# Notebook: an antibody Fv on a Gemmataceae aspartic protease

## The covered surface

The target was a clan AA aspartic protease from Gemmataceae, possibly one domain of a longer protein. The binder was an antibody Fv, a VH and VL pair, set against a patch of strands and loops with a short helical stretch at its edge. The patch mixed exposed backbone, greasy side chains and charges of both signs. Both the structures and the binding outcomes in these notes were computed from models of the complex; nothing was measured.

Target sequence: MVTAGREPVVRLMVRGPGGDVQDVELVVDTGFTGALVLPAAVVTNLGLLWKSGGTAVLADGSTQQTDYYEAELEWLTGWVSVLAMSVGPEALLGMRLLASHRLAIEGSPGGAVEIVPWP

Starting binder, the first reference: VH: QVQLVQSGAEVKKPGESVKVSCKASGYDSLNRGIHWVRQAPGQGLEWMGWILPKLGDTQYNEKFKGRVTITADKSTSTAYMELSSLRSEDTAVYYCARGGTYFAYWGQGTTVTVSS VL: DIQMTQSPSSLSASVGDRVTITCKASQNVLKNLAWYQQKPGKAPKLLISSASSLQSGVPSRFSGSGSGTDFTLTISSLQPEDFATYFCQQVQFRPYTFGQGTKVEIK

Here is the predicted structure of the unmutated complex.
Amino acid sequence: MVTAGREPVVRLMVRGPGGDVQDVELVVDTGFTGALVLPAAVVTNLGLLWKSGGTAVLADGSTQQTDYYEAELEWLTGWVSVLAMSVGPEALLGMRLLASHRLAIEGSPGGAVEIVPWP
Amino acid sequence: QVQLVQSGAEVKKPGESVKVSCKASGYDSLNRGIHWVRQAPGQGLEWMGWILPKLGDTQYNEKFKGRVTITADKSTSTAYMELSSLRSEDTAVYYCARGGTYFAYWGQGTTVTVSS
Amino acid sequence: DIQMTQSPSSLSASVGDRVTITCKASQNVLKNLAWYQQKPGKAPKLLISSASSLQSGVPSRFSGSGSGTDFTLTISSLQPEDFATYFCQQVQFRPYTFGQGTKVEIK
Repeated sequence: MVTAGREPVVRLMVRGPGGDVQDVELVVDTGFTGALVLPAAVVTNLGLLWKSGGTAVLADGSTQQTDYYEAELEWLTGWVSVLAMSVGPEALLGMRLLASHRLAIEGSPGGAVEIVPWP
Repeated sequence: QVQLVQSGAEVKKPGESVKVSCKASGYDSLNRGIHWVRQAPGQGLEWMGWILPKLGDTQYNEKFKGRVTITADKSTSTAYMELSSLRSEDTAVYYCARGGTYFAYWGQGTTVTVSS
Repeated sequence: DIQMTQSPSSLSASVGDRVTITCKASQNVLKNLAWYQQKPGKAPKLLISSASSLQSGVPSRFSGSGSGTDFTLTISSLQPEDFATYFCQQVQFRPYTFGQGTKVEIK
């Protein structure tokens, strides 16, 4: 669904290693090449386990240290394991999850956001 | 606060089944996994599996797959663990637990004794 | 399954002693390890998560360290209430496995 602020969002459950779940509103961000970005509060609430550190290159060209956590994401008909980057306050769904999918956006508030397998 | 209250002790014979209950209260119990962990006398702890009551999803330790069934009743916030084809080595205290994988919350334990 | 091996299996110590318990994982579990204390007839009590993070309400004489395969629980000055059995648990890989336990007894 497209928000009043014209962001394409999807609402998906994220699951931690002990089975805990939280519904998360994720902005679909085709400019993000990873799988997920999650706020620290979600990481803490679900007890996500640290996997690695790294650096993220921000939109202004600067770099920032970030941590990656393992999570499960409700994806189409099941659960997929993904790495979630914890940087900043936003929750994003990126191109790594959109690989082999068609994304369609009706670009007005209340418009549909649809993700289906492709080809 | 978060509280896990288990059913009482059971005495069983080999070949029978046992079903232990765990009633959860305190916080959003439907979105939190309920885990089962057992401890044989004088021995360590053994993780058996979890259930997410909201969806009914489970994960099992493969050691127990085929003999253990974990269920939940959403309306009562109660999880159940049933172990079938009991053997003497299944004699243990059975705990339910919560807190993700770092179990900060434990039930009081249910002693199951399997003897001929 | 990941095997968790604790050393020693038991030890005798006096009040005021520094106690060290080790836990070795058969594979790299990063920092995804917990320590529990258990007294007879009671459920385990979580002391430490993520190898070194002390749980709220746990006395500061308890500390944890390590990563990868080698982990240590330390009690800096043993108190009478610390005589118990201690378990480590790895949470990196399912099934989540526990060490066999270390019993700390009065000398």

Residues are numbered sequentially along each chain, so antibody numbering schemes do not apply. On the target, strand residues M13, R15, G19, D20, V21, D23, K51 and W79 lay under the binder, with loop residues P17, G18, G47, L49 and W50 and helical N45 and L46. VH covered most of this surface, while VL sat over P17 and the stretch from L49 to K51.

## CDR-H2 on the strands, CDR-L3 beside K51

The first candidate was VH L52V/D57T, two CDR-H2 mutations. Together they seemed to diminish predicted affinity, so the reference stayed as it was. In the reference, VH L52 packed on target V21, and VH D57 formed a salt bridge with R15 and an H-bond to W79. V52 still covered V21 and also touched G19, but T57 kept only an H-bond to R15. Losing the negative charge opposite R15 probably hurt, though the pair was not separated.

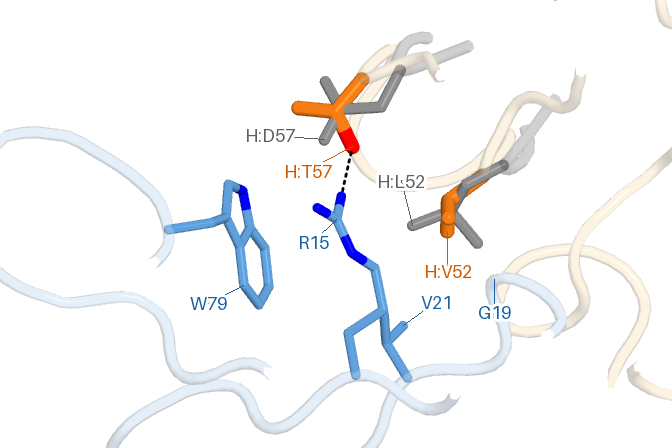
VH L52V/D57T, shown with target residues R15, G19, V21 and W79; the old side chains are gray, the new ones orange and the target's residues blue. Here and below, any dashes link polar atoms that lie close in one sampled model; some don't hold up in repeat predictions, and the text doesn't count them.

Introducing VL Q92E was predicted to raise binding to the target, and this candidate became the reference. Q92, in CDR-L3, had made only slight contact with target K51. E92 formed a salt bridge with it. An acid facing a lysine is a natural charge match, which likely accounts for the gain.

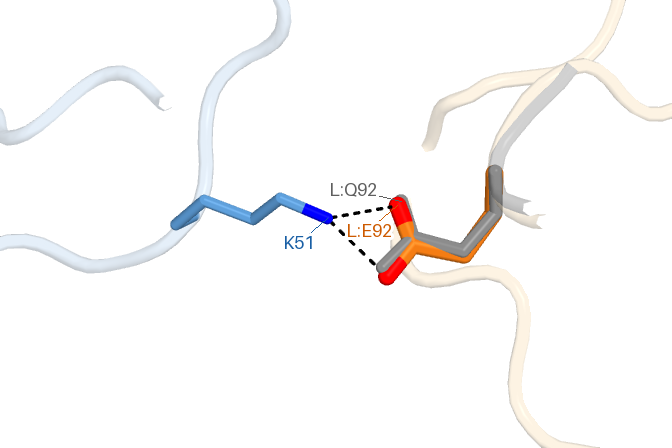
VL Q92E, shown with target residue K51.

## CDR-H1 along G18 to D20

The binder was next altered by VH G33H. Its predicted grip on the target was thereby loosened by a large margin, and the mutation was dropped. G33 had made an H-bond to target D20 through its own backbone. H33 could not be placed with confidence, so its contacts are unknown. A bulky side chain may simply have been too large for this spot.

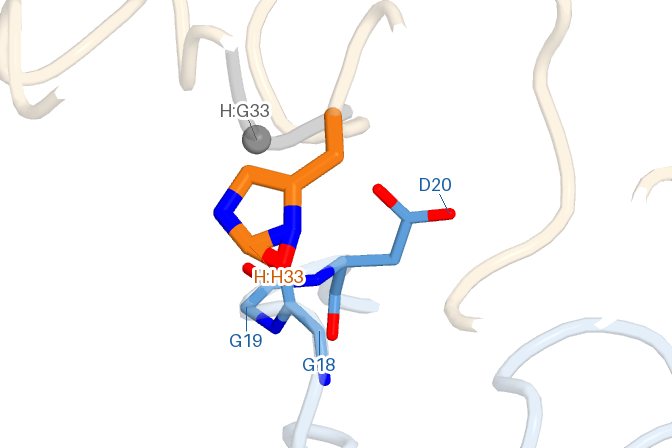
VH G33H, shown with target residues G18, G19 and D20.

Note: VH R32N/G33Y was expected to weaken the complex with the target, again severely, and the reference was kept. R32 had packed on D20, formed a salt bridge with it, and H-bonded to N45 and to N45's backbone. Neutral N32 cannot supply that salt bridge, and Y33 put another large side chain where glycine had been. Neither new residue had a reliable modeled position, and the two effects cannot be told apart.

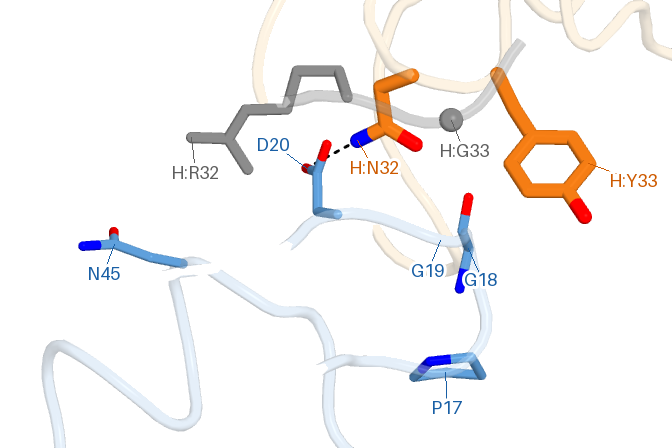
VH R32N/G33Y, shown with target residues P17, G18, G19, D20 and N45.

## The P17 and L49 patch

Variant VH Y102F, scored against the target: no real change in predicted affinity. It was not carried forward. Y102, in CDR-H3, had packed on target L49, and F102 did the same. The two side chains differ only by a hydroxyl, which had no listed contact in the reference, so its removal plausibly cost little.

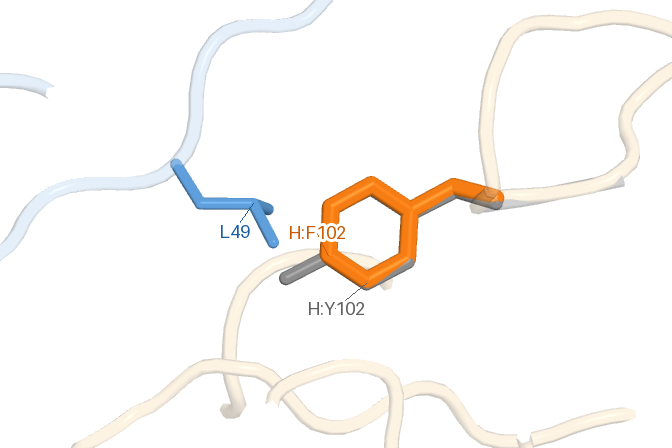
VH Y102F, shown with target residue L49.

VH R32K/VL Y96W seemed to enhance affinity in the prediction, and the pair entered the reference. K32 kept the packing and salt bridge with D20 and the H-bond to N45's backbone, but gave up the other H-bond to N45. In CDR-L3, Y96 had H-bonded to the backbone of P17; W96 packed on P17 instead. Nearby, VH T101 gained packing on G47 and L49 and an H-bond to G47's backbone, while Y102 lost its contact with L49. The broader aromatic surface at VL 96 may have helped, but this candidate alone could not assign the credit.

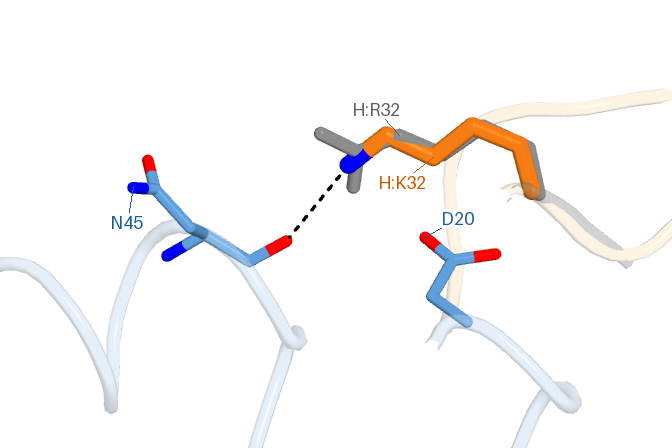
VH R32K, shown with target residues D20 and N45.

Introducing VH H35L/T101F was predicted to lower binding to the target drastically, and the reference stood. H35 had packed on G18 and H-bonded to its backbone; L35 kept only a faint contact. F101 still packed on G47 and L49, but lost T101's packing on P17 and its H-bond to G47's backbone. Both replacements were nonpolar and could not replace the lost side-chain H-bonds, a likely part of the damage.

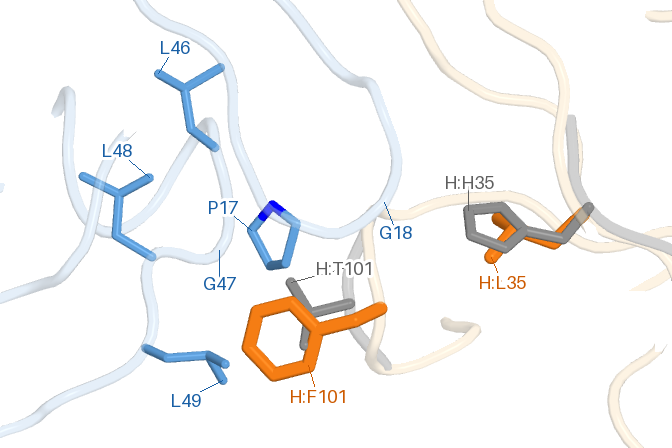
VH H35L/T101F, shown with target residues P17, G18, L46, G47, L48 and L49.

The binder was then altered by VH G33S/T101F. Its predicted grip was thereby loosened, once more by a wide margin, and neither mutation was kept. S33 retained the backbone H-bond to D20 and added side-chain H-bonds to D20 and to G18's backbone, plus packing on G19. F101 packed on P17, G47 and L49 as T101 had, without the H-bond to G47. That one loss hardly explains so large a drop, given the contacts gained; the contact picture leaves it unresolved.

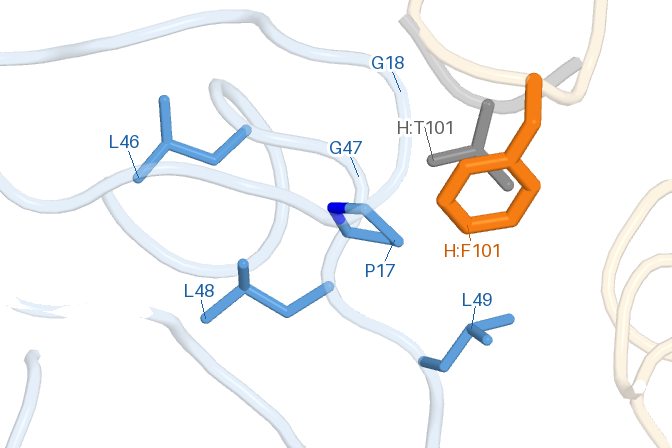
VH T101F from the G33S/T101F candidate, shown with target residues P17, G18, L46, G47, L48 and L49.

## CDR-H2 and the charged strand residues

Note: VH D57H/VL L30P was expected to weaken the complex with the target greatly, so the reference did not change. D57 had held R15 by a salt bridge and W79 by an H-bond, while VL L30 packed on K51. Neither H57 nor P30 had a trustworthy modeled position. Histidine lacks aspartate's negative charge, which fits a poorer match to R15, but the share owed to P30 is unknown.

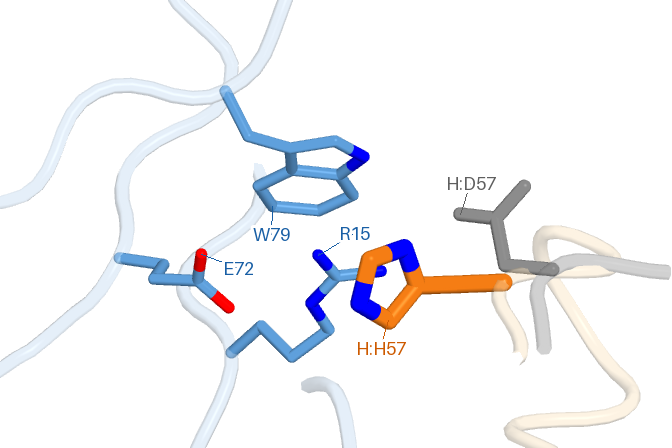
VH D57H, laid onto the earlier design's pose, shown with target residues R15, E72 and W79.

Variant VH L52M/K54W, scored against the target: a predicted loss in affinity, and no change of reference. M52 packed on V21, as L52 had, and reached G19 too. K54 had formed a salt bridge with D23; W54 packed on M13 instead. VH N31 gained a side-chain H-bond to V21's backbone, and L55 packed on W79. The surrendered charge pair with D23 is the likeliest cost, though the mutations were tested only together.

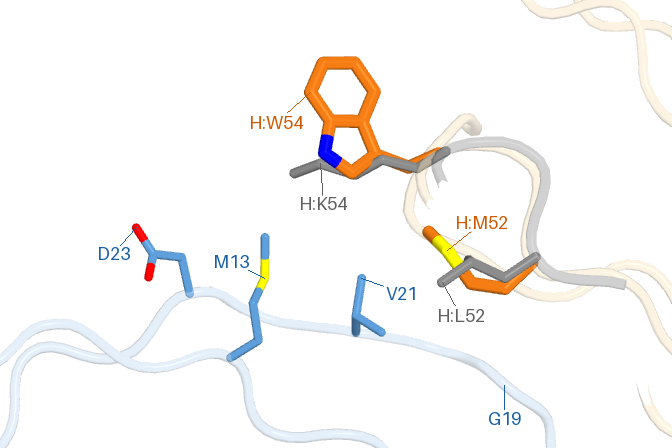
VH L52M/K54W, shown with target residues M13, G19, V21 and D23.

## CDR-H1 at V21, CDR-L3 at P17

VH N31T seemed to leave predicted affinity intact, and the reference was retained. N31 paired with target V21 backbone to backbone and packed on it; T31 did both. On VL, L30 gained packing on W50 while V91 lost its contact with L49. Since the main link ran through the backbone, the side-chain swap probably mattered little.

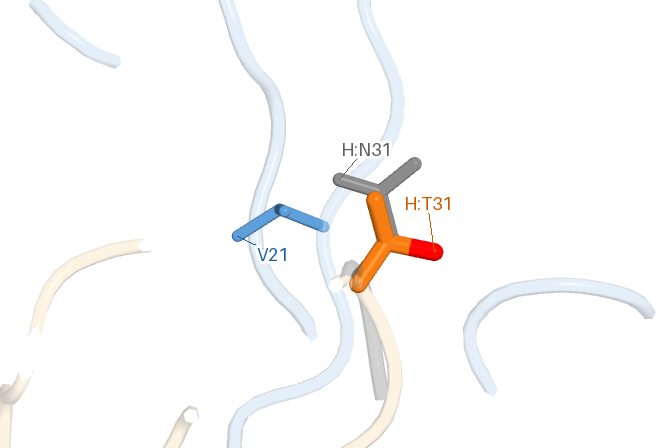
VH N31T, shown with target residue V21.

Introducing VL W96Y, on its own, was predicted to lower binding to the target, so W96 stayed. Y96 restored the H-bond to P17's backbone but lost the packing on P17. VH T101 again lost its contacts with G47 and L49, and Y102 regained L49. This reversal isolated position 96: tryptophan was preferred over tyrosine with K32 in place, plausibly for its larger aromatic surface.

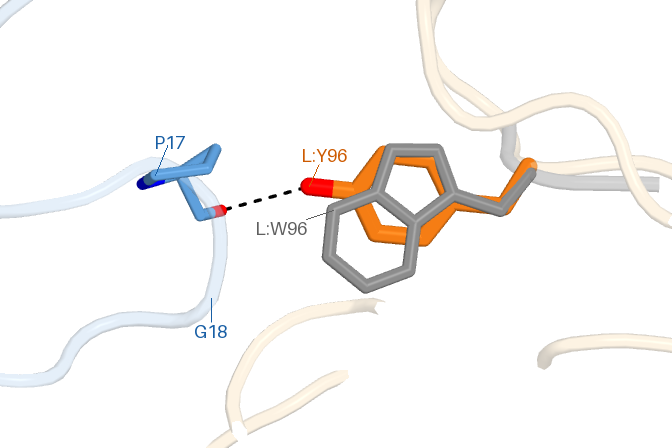
VL W96Y, shown with target residues P17 and G18.

The binder was altered by VH G33A/VL R94K. Its predicted grip on the target was thereby tightened, and both mutations joined the reference. A33 kept the backbone H-bond to D20 and added packing on G19. K94 kept the H-bond to P17's backbone but not R94's packing on P17, and VL K31 lost its contact with W50. The small methyl group of alanine may have added useful contact without crowding, but the gain belongs to the pair.

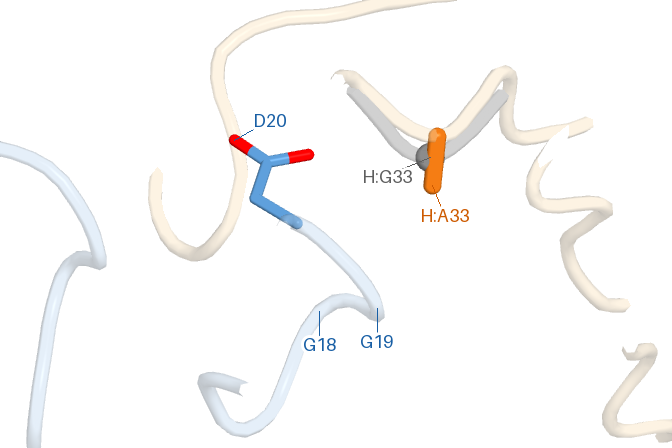
VH G33A, shown with target residues G18, G19 and D20.

## CDR-H3 and CDR-L1 around G47 to K51

Note: VH T101P/VL N32Y was expected to weaken the complex with the target, and the reference was left alone. P101 packed on P17 and G47 but lost T101's contact with L49 and its H-bond to G47's backbone. Y32 packed on L49, as N32 had, and added packing and a backbone H-bond at W50. Elsewhere, the K32 salt bridge with D20 and L30's packing on K51 disappeared. The lost polar and charged links may have outweighed the gains at W50.

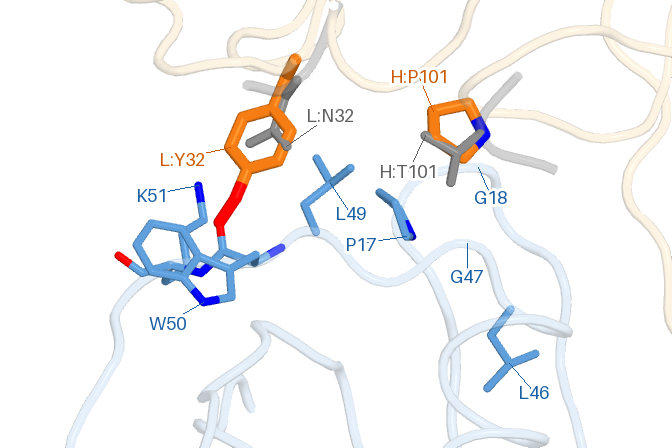
VH T101P/VL N32Y, shown with target residues P17, G18, L46, G47, L49, W50 and K51.

Variant VH G99I/VL L30W, scored against the target: a predicted loss in affinity, and the reference held. G99 had only grazed D20, and I99 did no more. L30 had packed on K51, whereas W30 made just marginal contact with W50 and K51. The H-bond from VH D57 to W79 also went. The larger side chains brought no clear new contact, and their separate effects remain unknown.

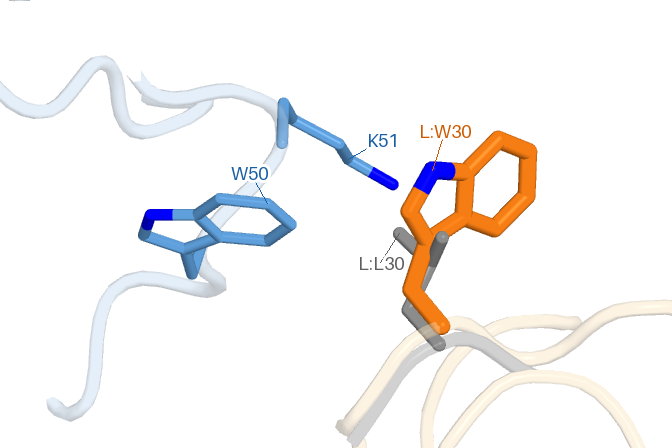
VL L30W, shown with target residues W50 and K51.

VH G100Y/T101L seemed to diminish predicted affinity heavily, and it was set aside. G100 had made only light contact with G18 and D20; Y100 packed on N45, L46 and G47. L101 kept T101's packing on P17, G47 and L49 but lost the H-bond to G47's backbone, which a nonpolar side chain cannot make. That loss may contribute, but the contacts do not account for the size of the drop.

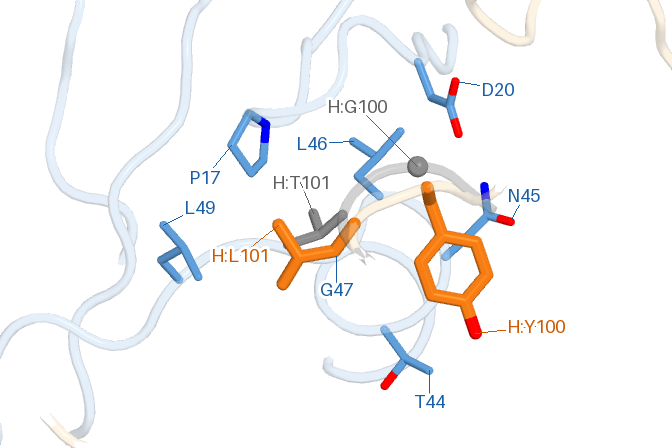
VH G100Y/T101L, shown with target residues P17, D20, T44, N45, L46, G47 and L49.

The best design overall was therefore the reference carrying VH R32K/G33A and VL Q92E/R94K/Y96W. It was predicted to bind far better than the starting binder, with a confidently modeled interface.

Best design: VH: QVQLVQSGAEVKKPGESVKVSCKASGYDSLNKAIHWVRQAPGQGLEWMGWILPKLGDTQYNEKFKGRVTITADKSTSTAYMELSSLRSEDTAVYYCARGGTYFAYWGQGTTVTVSS VL: DIQMTQSPSSLSASVGDRVTITCKASQNVLKNLAWYQQKPGKAPKLLISSASSLQSGVPSRFSGSGSGTDFTLTISSLQPEDFATYFCQQVEFKPWTFGQGTKVEIK

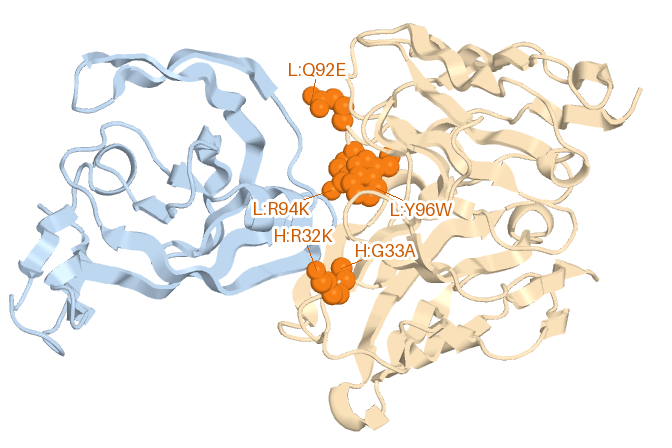
The whole final complex, with the target pale blue, the binder pale orange and the side chains that differ from the start as orange spheres.

## What this target wants from a binder

The predictions favor matching the target's charges. An acid at VL 92 suits K51, the clearest such lesson because Q92E was tested alone. Aspartate at VH 57 suits R15, and lysine at VH 54 suits D23; replacing either came with a loss, though always alongside another mutation. A basic residue at VH 32 suits D20: arginine and lysine both made the salt bridge, but their relative merit was never isolated.

At VH 33, the predictions favor a very small side chain that leaves the backbone H-bond to D20 in place. Alanine was carried forward with VL R94K, histidine alone was strongly disfavored, and tyrosine failed in a pair. Serine also failed in a pair, despite good contacts, so small size alone is no guarantee.

Over P17, tryptophan at VL 96 is favored over tyrosine. Threonine at VH 101 looks worth keeping for its contacts around G47: phenylalanine, proline and leucine all accompanied losses, though never alone. Histidine at VH 35 likewise offers a polar link to G18's backbone, with leucine disfavored only in a pair. VH 31 and 102 appear more tolerant, since threonine and phenylalanine, respectively, changed little.

What to avoid, on these predictions, is giving up a charge pair for greasy packing, or putting bulk at VH 33. Extra contacts alone are a poor guide: several candidates gained them and were still predicted to bind less well.